Tuning a nanobody against a response regulator

How can a nanobody grip a surface where charged and greasy side chains lie side by side? It must cover the nonpolar patches without leaving polar groups stranded away from water. That is the problem posed by this site on a Pleurocapsales response regulator with CheY-like receiver and HD-GYP domains, of which the sequence here may be just one domain. All structures and binding effects come from computer models and their evaluation, not from measurement.

Target: MDLNGFVDRFEASVEKTPLVLAVDGDEDNLLLVKYVVEQFNCTLLRATSSREALSLARENPPDLIVLEMVLPKLDGFELVRLLKNNGLTARIPLIAVTQLALPREREKILNVGCDAYLSKPYLFEDLEAILSRYLDRLPAMAVAAEAEERMCLLPE

Starting nanobody: QVQLVESGGGVVQPGRSLRLSCAASGSLSGLQTIGWYRQAPGKQRELVASIIISTSSTNYADSVKGRFTISRDNSKNTMYLQMNSLKPEDTAVYYCYAKVLVPPSPNLFYLYDYWGQGTQVTVSS

Folding the sequences together gives this model.
């Protein structure tokens, strides 16, 4: 997606609720993601396996996928490969939010096709930064003073 | 920001060689991958060759293996693509490419893709 397409989408959009797919085998981790996503007025789809995630992504293509790489049965690396090799899902931003915290693990995750990486444990501010960046949204408490403090931290 | 400037493109006869250069400047901390893509008329942009900075590992498209060689200056600011035994099928715009890892916080890393403007390579008799 180029910058011109992004601007055109923004100008032409009717108020549309972004759809986030969260993939994690641990329901408690999904609850944490839900907690943050609700502050951004986004809809959350939840999957606890790679197979479920593939089905949901194809039936209801999300605007963003957040996934744990360590998943039951089919691992997250295979999930990323499948998503990136399918035209219906290949363009969806894929963000690893994962217990795999070693630099070599991060490198493999990014090389398989993830667009960003967040290691666990994480601060909610980090997940909020992901949502703001990839969904073009501010938190519900978007006031000018707070927006100024937060805007200057993201590289261009 | 990262700026990438290609040079070395041109028109050559089949079987000849060209050497492309890519000069990189700007905020190069976090550079992960540098390489070359190409786009022929009516085709999608495809990877030609890349270097993973942390391992110096190279990757080549099957169509160019044994003919093209990617290399990098020890200064880390310039990379090259040596293109030998050129074929008409190699005709394309060649783009220098960089992936940069940016950590806005200790646990969060974004990948940014940067592209040069492209240089035309034409192989014709």
């Amino acid at each position: 997606m180029d910058l011109n397409g992004f601007v055109d989408r923004f100008e032409a959009s009717v108020e549309k609720t972004p759809l986030v797919l969260a993939v994690d085998g641990d329901e408690d981790n999904l609850l944490l993601v839900k907690y943050v996503v609700e502050q951004f007025n986004c809809t959350l789809l939840r999957a606890t396996s790679s197979r479920e995630a593939l089905s949901l992504a194809r039936e209801n293509p999300p605007d963003l996928i957040v996934l744990e790489m360590v998943l039951p049965k089919l691992d997250g690396f295979e999930l990323v490969r499948l998503l990136k090799n399918n035209g219906l899902t290949a363009r969806i931003p894929l963000i690893a939010v994962t217990q795999l915290a070693l630099p070599r693990e991060r490198e493999k995750i990014l090389n398989v096709g993830c667009d960003a990486y967040l290691s666990k444990p994480y601060l909610f501010e980090d997940l909020e930064a992901i949502l703001s960046r990839y969904l073009d949204r501010l938190p519900a408490m978007a006031v000018a003073a707070e927006a100024e403090e937060r805007m200057c931290l993201l590289p261009e | 920001q990262v700026q990438l400037v290609e040079s070395g493109g041109g028109v050559v006869q089949p079987g000849r060689s060209l050497r492309l250069s890519c000069a990189a400047s700007g905020s190069l901390s976090g550079l992960q991958t540098i390489g070359w893509y190409r786009q022929a008329p009516g085709k999608q942009r495809e990877l030609v060759a890349s270097i993973i900075i942390s391992t110096s590992s190279t990757n080549y498209a099957d169509s160019v293996k044994g003919r093209f060689t990617i290399s990098r200056d020890n200064s880390k600011n310039t990379m090259y693509l040596q293109m030998n035994s050129l074929k008409p099928e190699d005709t394309a715009v060649y783009y220098c490419y960089a992936k940069v890892l940016v950590p806005p916080s200790p646990n969060l890393f974004y990948l940014y893709d940067y592209w040069g403007q492209g240089t035309q390579v034409t192989v014709s008799s």

Numbering runs sequentially along each chain. Every swap is in the nanobody, and each mutant is compared with the baseline, the best design so far.

1. What does p.Tyr112Glu do in CDR3? Predicted affinity decreases. Tyr112 lies against the target's Arg133 and hydrogen-bonds to it, whereas the mutant has no reliable docked position. Glutamate could in principle pair with arginine, so an opposite charge is apparently not enough here.

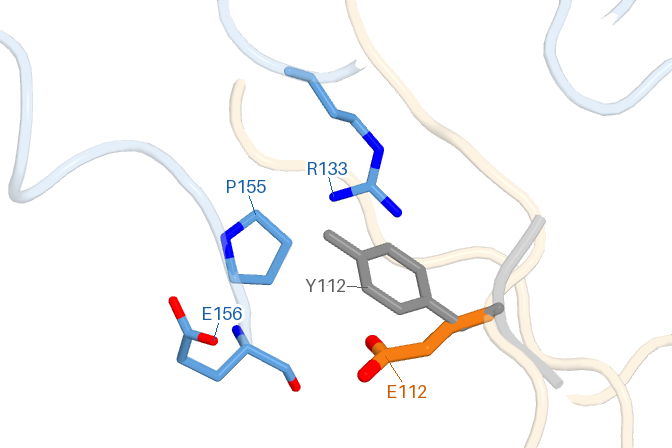
The p.Tyr112Glu mutant laid onto the earlier pose near target Arg133, with the old side chain gray, the new one orange and target residues blue. Only one of the repeated predictions is pictured each time, with dashes for its possible hydrogen bonds; some don't hold up in repeat predictions, and the text doesn't count them.

2. How does p.Ser105Gln fare in CDR3? The mutant is expected to be a weaker binder. Ser105 hydrogen-bonds to the target's Asp126, and with glutamine the complex cannot be modelled confidently. The longer side chain may overshoot a partner that serine reaches neatly.

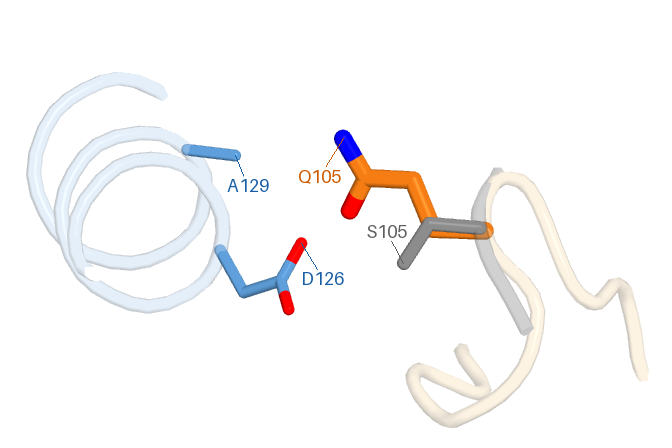
The p.Ser105Gln swap beside target Asp126 and Ala129.

3. What follows from p.Ile52Pro in CDR2 with p.Phe109Ile and p.Tyr110Gly in CDR3? Predicted affinity falls. Ile52 has no steady contact, but Phe109 rests on the target's Arg106 and Tyr117, and Tyr110 on its Ala116, Arg133 and Tyr134. The mutant's placement is uncertain. Losing the Tyr110 ring could be costly, though no single swap can be blamed.

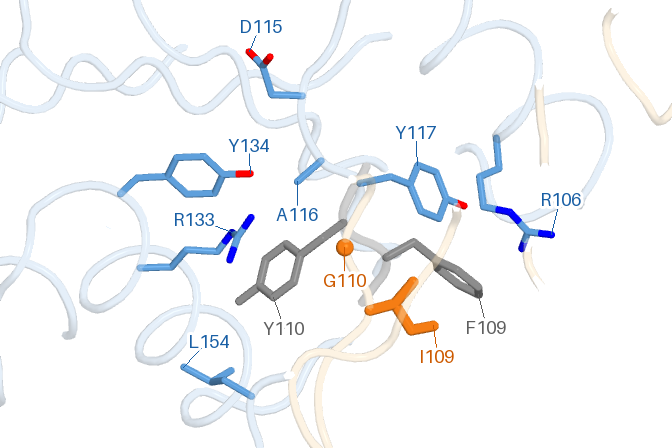
The p.Phe109Ile and p.Tyr110Gly swaps laid onto the earlier pose near target Arg106, Tyr117, Arg133 and Tyr134.

4. What about p.Ser54Ala in CDR2 with p.Leu101Asp and p.Tyr112Arg in CDR3? A weaker binder is expected, and no dependable pose emerges. Alanine lacks the hydroxyl that bonds to the target's Glu107, aspartate brings charge where leucine touches its Arg106 and Leu110, and arginine would face the like charge of its Arg133. Any of these might contribute.

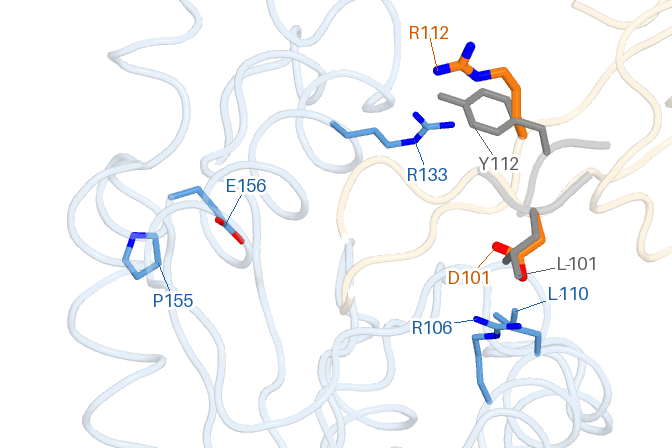
The p.Leu101Asp and p.Tyr112Arg swaps with target Arg106, Leu110 and Arg133.

5. How is p.Leu108Trp received in CDR3? Predicted affinity stays about level. Tryptophan keeps leucine's contacts with the target's Leu118, Asp126 and Ile130 and adds Ala129. The pose moves, however, and among other changes binder Ser105 and Tyr112 lose their hydrogen bonds. Gains and losses seem to cancel, and Leu108 stays.

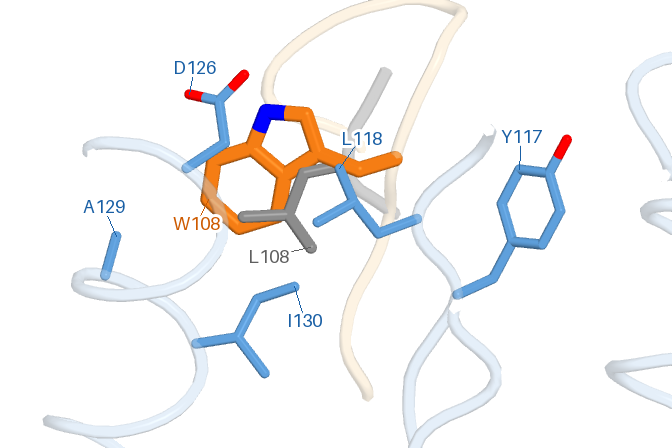
The p.Leu108Trp swap among target Leu118, Asp126, Ala129 and Ile130.

6. Where does p.Asn107Leu, also in CDR3, lead? Predicted affinity drops. Asn107 pairs backbone to backbone with the target's Ser119, while its amide bonds to the main chain of Ser119 and Pro121. Leucine is similar in size but has no side-chain hydrogen bonds to offer, which may be why the mutant finds no convincing pose.

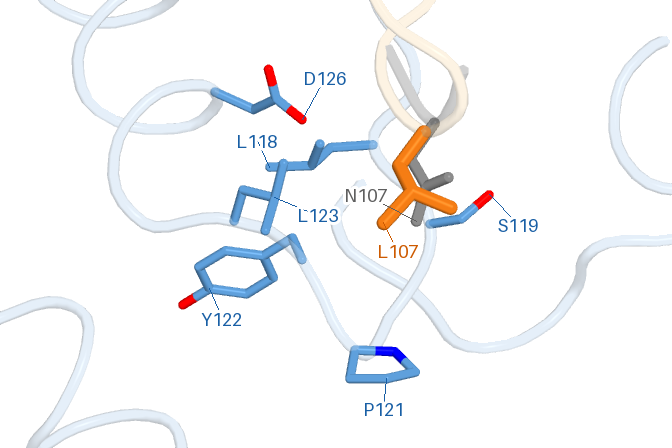
The p.Asn107Leu swap near target Ser119 and Pro121.

7. What do p.Val102Trp, p.Phe109Gly and p.Tyr110Trp do together in CDR3? The mutant is expected to be a far stronger binder and becomes the baseline. Trp110 covers the target's Ala116, Arg133 and Tyr134 as tyrosine does, and packs against Ala129 in place of a hydrogen bond. Gly109 gives up the phenyl ring's contacts but keeps the backbone bond to target Tyr117, while position 102 has no steady contact either way. Elsewhere, binder Gln44, Ser54 and Pro106 gain hydrogen bonds. The broader ring at 110 may help, but this mutant cannot apportion credit.

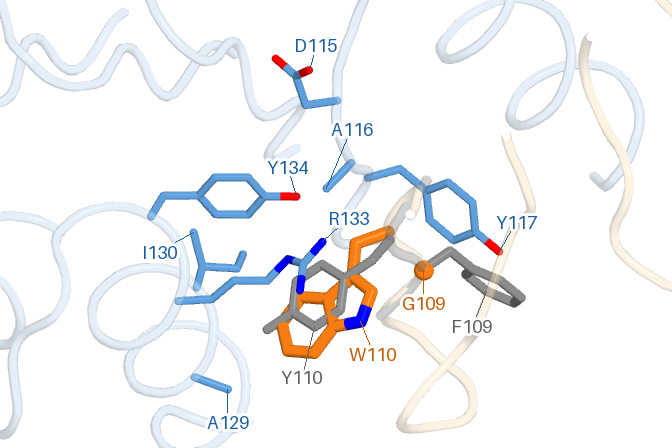
The p.Tyr110Trp and p.Phe109Gly swaps with target Ala116, Tyr117, Ala129, Arg133 and Tyr134.

8. What is the effect of p.Leu101Tyr in CDR3? Predicted affinity increases, and the swap joins the baseline. Leucine touches the target's Leu110 and Tyr117, whereas tyrosine touches Leu110 and Arg106, whose long side chain may suit an aromatic face. Binder Asn107 gains a hydrogen bond to target Ser119, and binder Pro106 loses its backbone bond to Arg106.

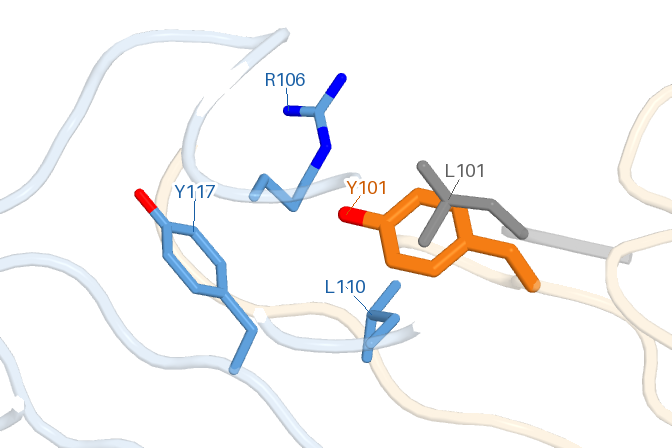
The p.Leu101Tyr swap beside target Arg106, Leu110 and Tyr117.

9. How does p.Gln32Asn in CDR1 combine with p.Tyr101Leu? Predicted affinity is essentially unchanged, so the baseline stands. The shorter amide at 32 still hydrogen-bonds to the target's Asn111, and Leu101 trades target Arg106 for Tyr117 again. Since leucine alone is the less favored choice in this background, Asn32 may compensate, though the contacts do not show how.

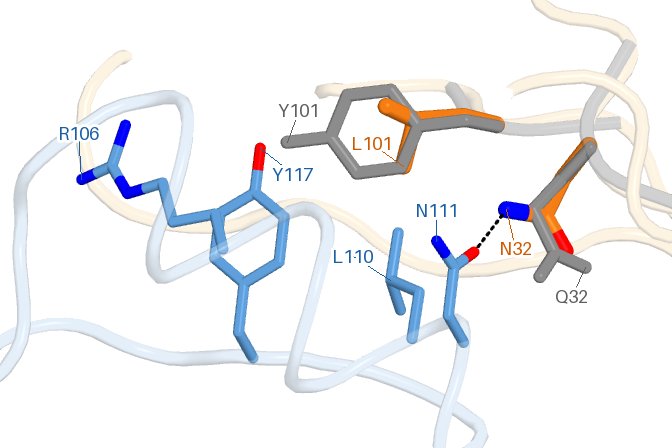
The p.Tyr101Leu and p.Gln32Asn swaps with target Arg106, Leu110, Asn111 and Tyr117.

10. What if p.Tyr101Leu comes with p.Asn107Ser? This mutant is expected to be a weaker binder. Leu101 again settles on the target's Leu110 and Tyr117. Ser107 keeps the backbone pairing with target Ser119 but lacks asparagine's side-chain bonds to Ser119 and Pro121. Serine may be too short, although the swap at 101 could share the blame.

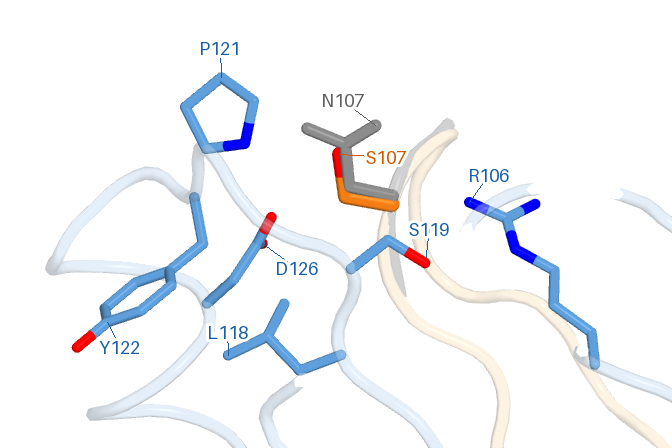
The p.Asn107Ser swap near target Ser119 and Pro121.

11. What happens with p.Trp110Tyr alone? Predicted affinity decreases sharply. In this baseline, tryptophan spans the target's Ala116, Ala129, Ile130 and Arg133, while tyrosine reaches only Arg133 and Tyr134. Binder Ser105 also loses its bond to target Asp126, and new hydrogen bonds elsewhere do not make up the difference. The larger ring probably matters because it covers the nonpolar patch.

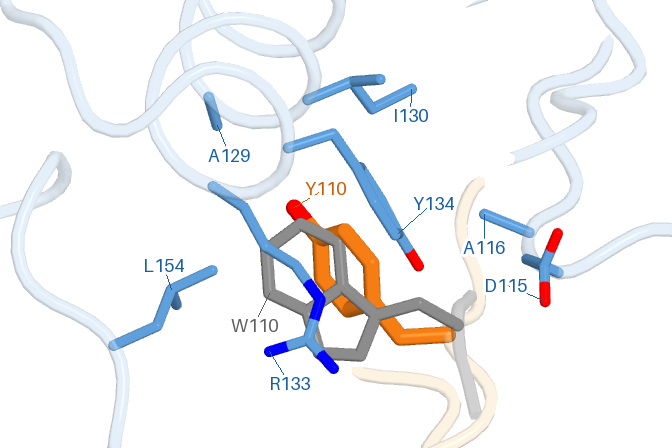
The p.Trp110Tyr swap among target Ala116, Ala129, Ile130, Arg133 and Tyr134.

12. How does p.Asn107Met perform? A much weaker binder is expected, with no trustworthy pose. Methionine is flexible but cannot reproduce the amide's bonds to the target's Ser119 and Pro121. Together with the leucine and serine mutants, this suggests that the position needs both polarity and sufficient reach.

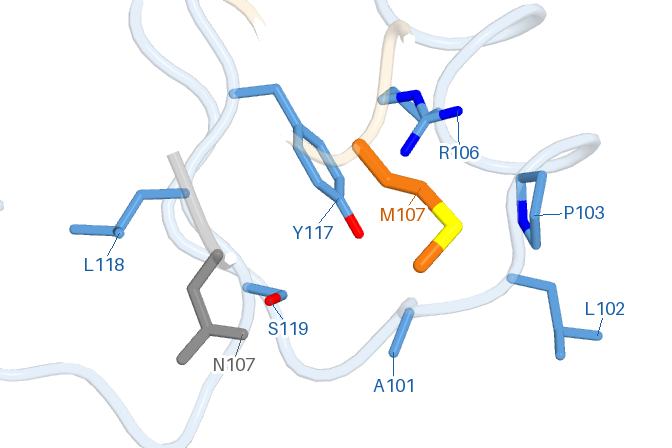
The p.Asn107Met mutant laid onto the earlier pose near target Arg106, Tyr117 and Ser119.

13. What comes of p.Tyr112Asp? Predicted affinity rises, giving a new baseline. Tyrosine here merely leans on the target's Arg133, while aspartate forms a salt bridge with it. Why does glutamate fare differently in mutant 1? Its extra length may misplace the charge, but that mutant also has different residues at 109 and 110, among others, so length is not isolated.

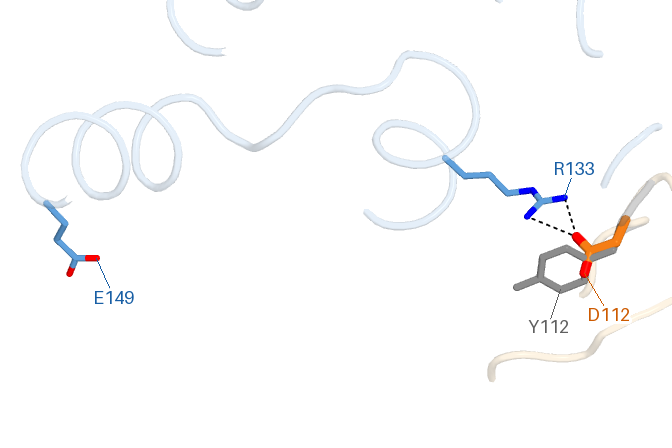
The p.Tyr112Asp swap beside target Arg133.

14. What results from pairing p.Tyr101Leu with p.Trp102Val? The mutant is expected to be a stronger binder, and both reversions enter the baseline. Leu101 exchanges the target's Arg106 for Tyr117 and keeps Leu110, while neither residue at 102 makes steady contact. The contacts do not explain the gain. Given mutant 8, the preference at 101 may depend on the surrounding sequence.

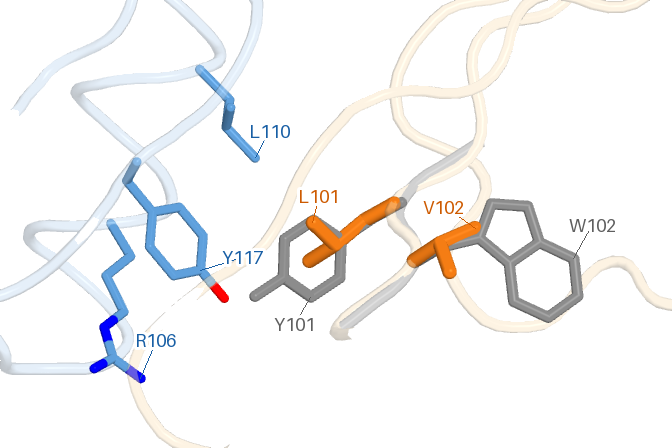
The p.Tyr101Leu and p.Trp102Val swaps with target Arg106, Leu110 and Tyr117.

15. What does p.Ser105Trp bring? Predicted affinity falls steeply. Serine's hydrogen bond to the target's Asp126 gives way to a ring that only grazes Asp126 and Ala129. The pose shifts, and binder Leu101, Asn107 and Leu108 all lose contacts. As with glutamine, a larger side chain seems to fit this spot poorly.

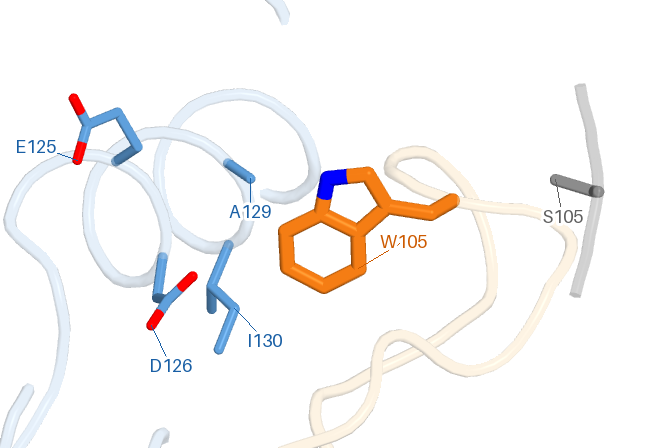
The p.Ser105Trp swap near target Asp126 and Ala129, with the old binder laid onto the new pose.

16. How does p.Lys99Val play out in CDR3? The mutant is expected to be a far weaker binder. Neither side chain steadily touches the target, yet binder Gln32 and Ile52 lose contact with target Asn111, and binder Ser54 with target Glu107. The effect looks indirect, perhaps because lysine helps hold the loops in position.

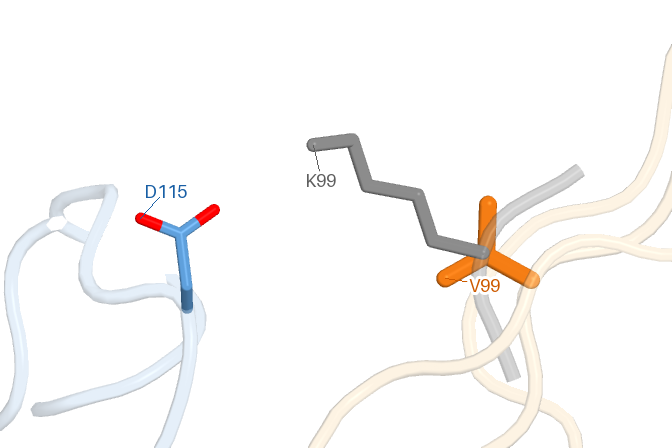
The p.Lys99Val swap near target Asp115.

The best design overall is mutant 14, which differs from the start by p.Phe109Gly, p.Tyr110Trp and p.Tyr112Asp. Its interface is modelled with confidence, and it is expected to be a far stronger binder than the starting nanobody.

Final nanobody: QVQLVESGGGVVQPGRSLRLSCAASGSLSGLQTIGWYRQAPGKQRELVASIIISTSSTNYADSVKGRFTISRDNSKNTMYLQMNSLKPEDTAVYYCYAKVLVPPSPNLGWLDDYWGQGTQVTVSS

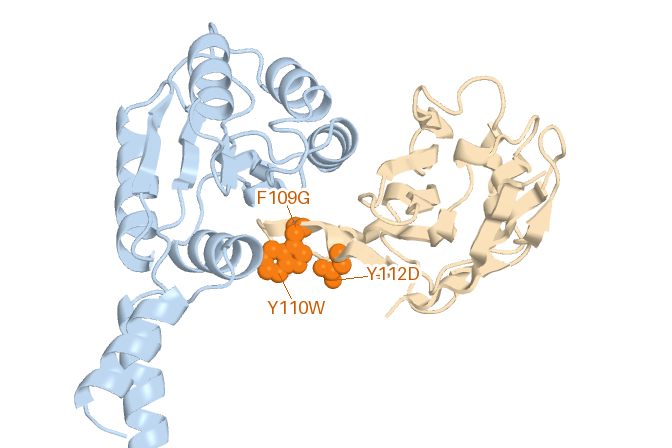
The whole final complex, with the target pale blue, the binder pale orange and side chains that differ from the start as orange spheres.

What does this target want? The predictions favor a CDR3 that makes backbone bonds to the target's Asp115, Tyr117 and Ser119 through binder positions 111, 109 and 107, with glycine sufficient at 109. They favor tryptophan at 110 over the patch around target Ala116 and Ala129, and nonpolar packing from binder Leu101, Leu108 and Leu111. The preferred polar residues are a small serine at 105 for target Asp126, asparagine at 107 for target Ser119 and Pro121, and aspartate at 112 for target Arg133. They argue against bulk at 105, greasy side chains at 107, a smaller ring at 110, assuming that any acid suits 112, and replacing Lys99 with valine merely because it makes no steady contact.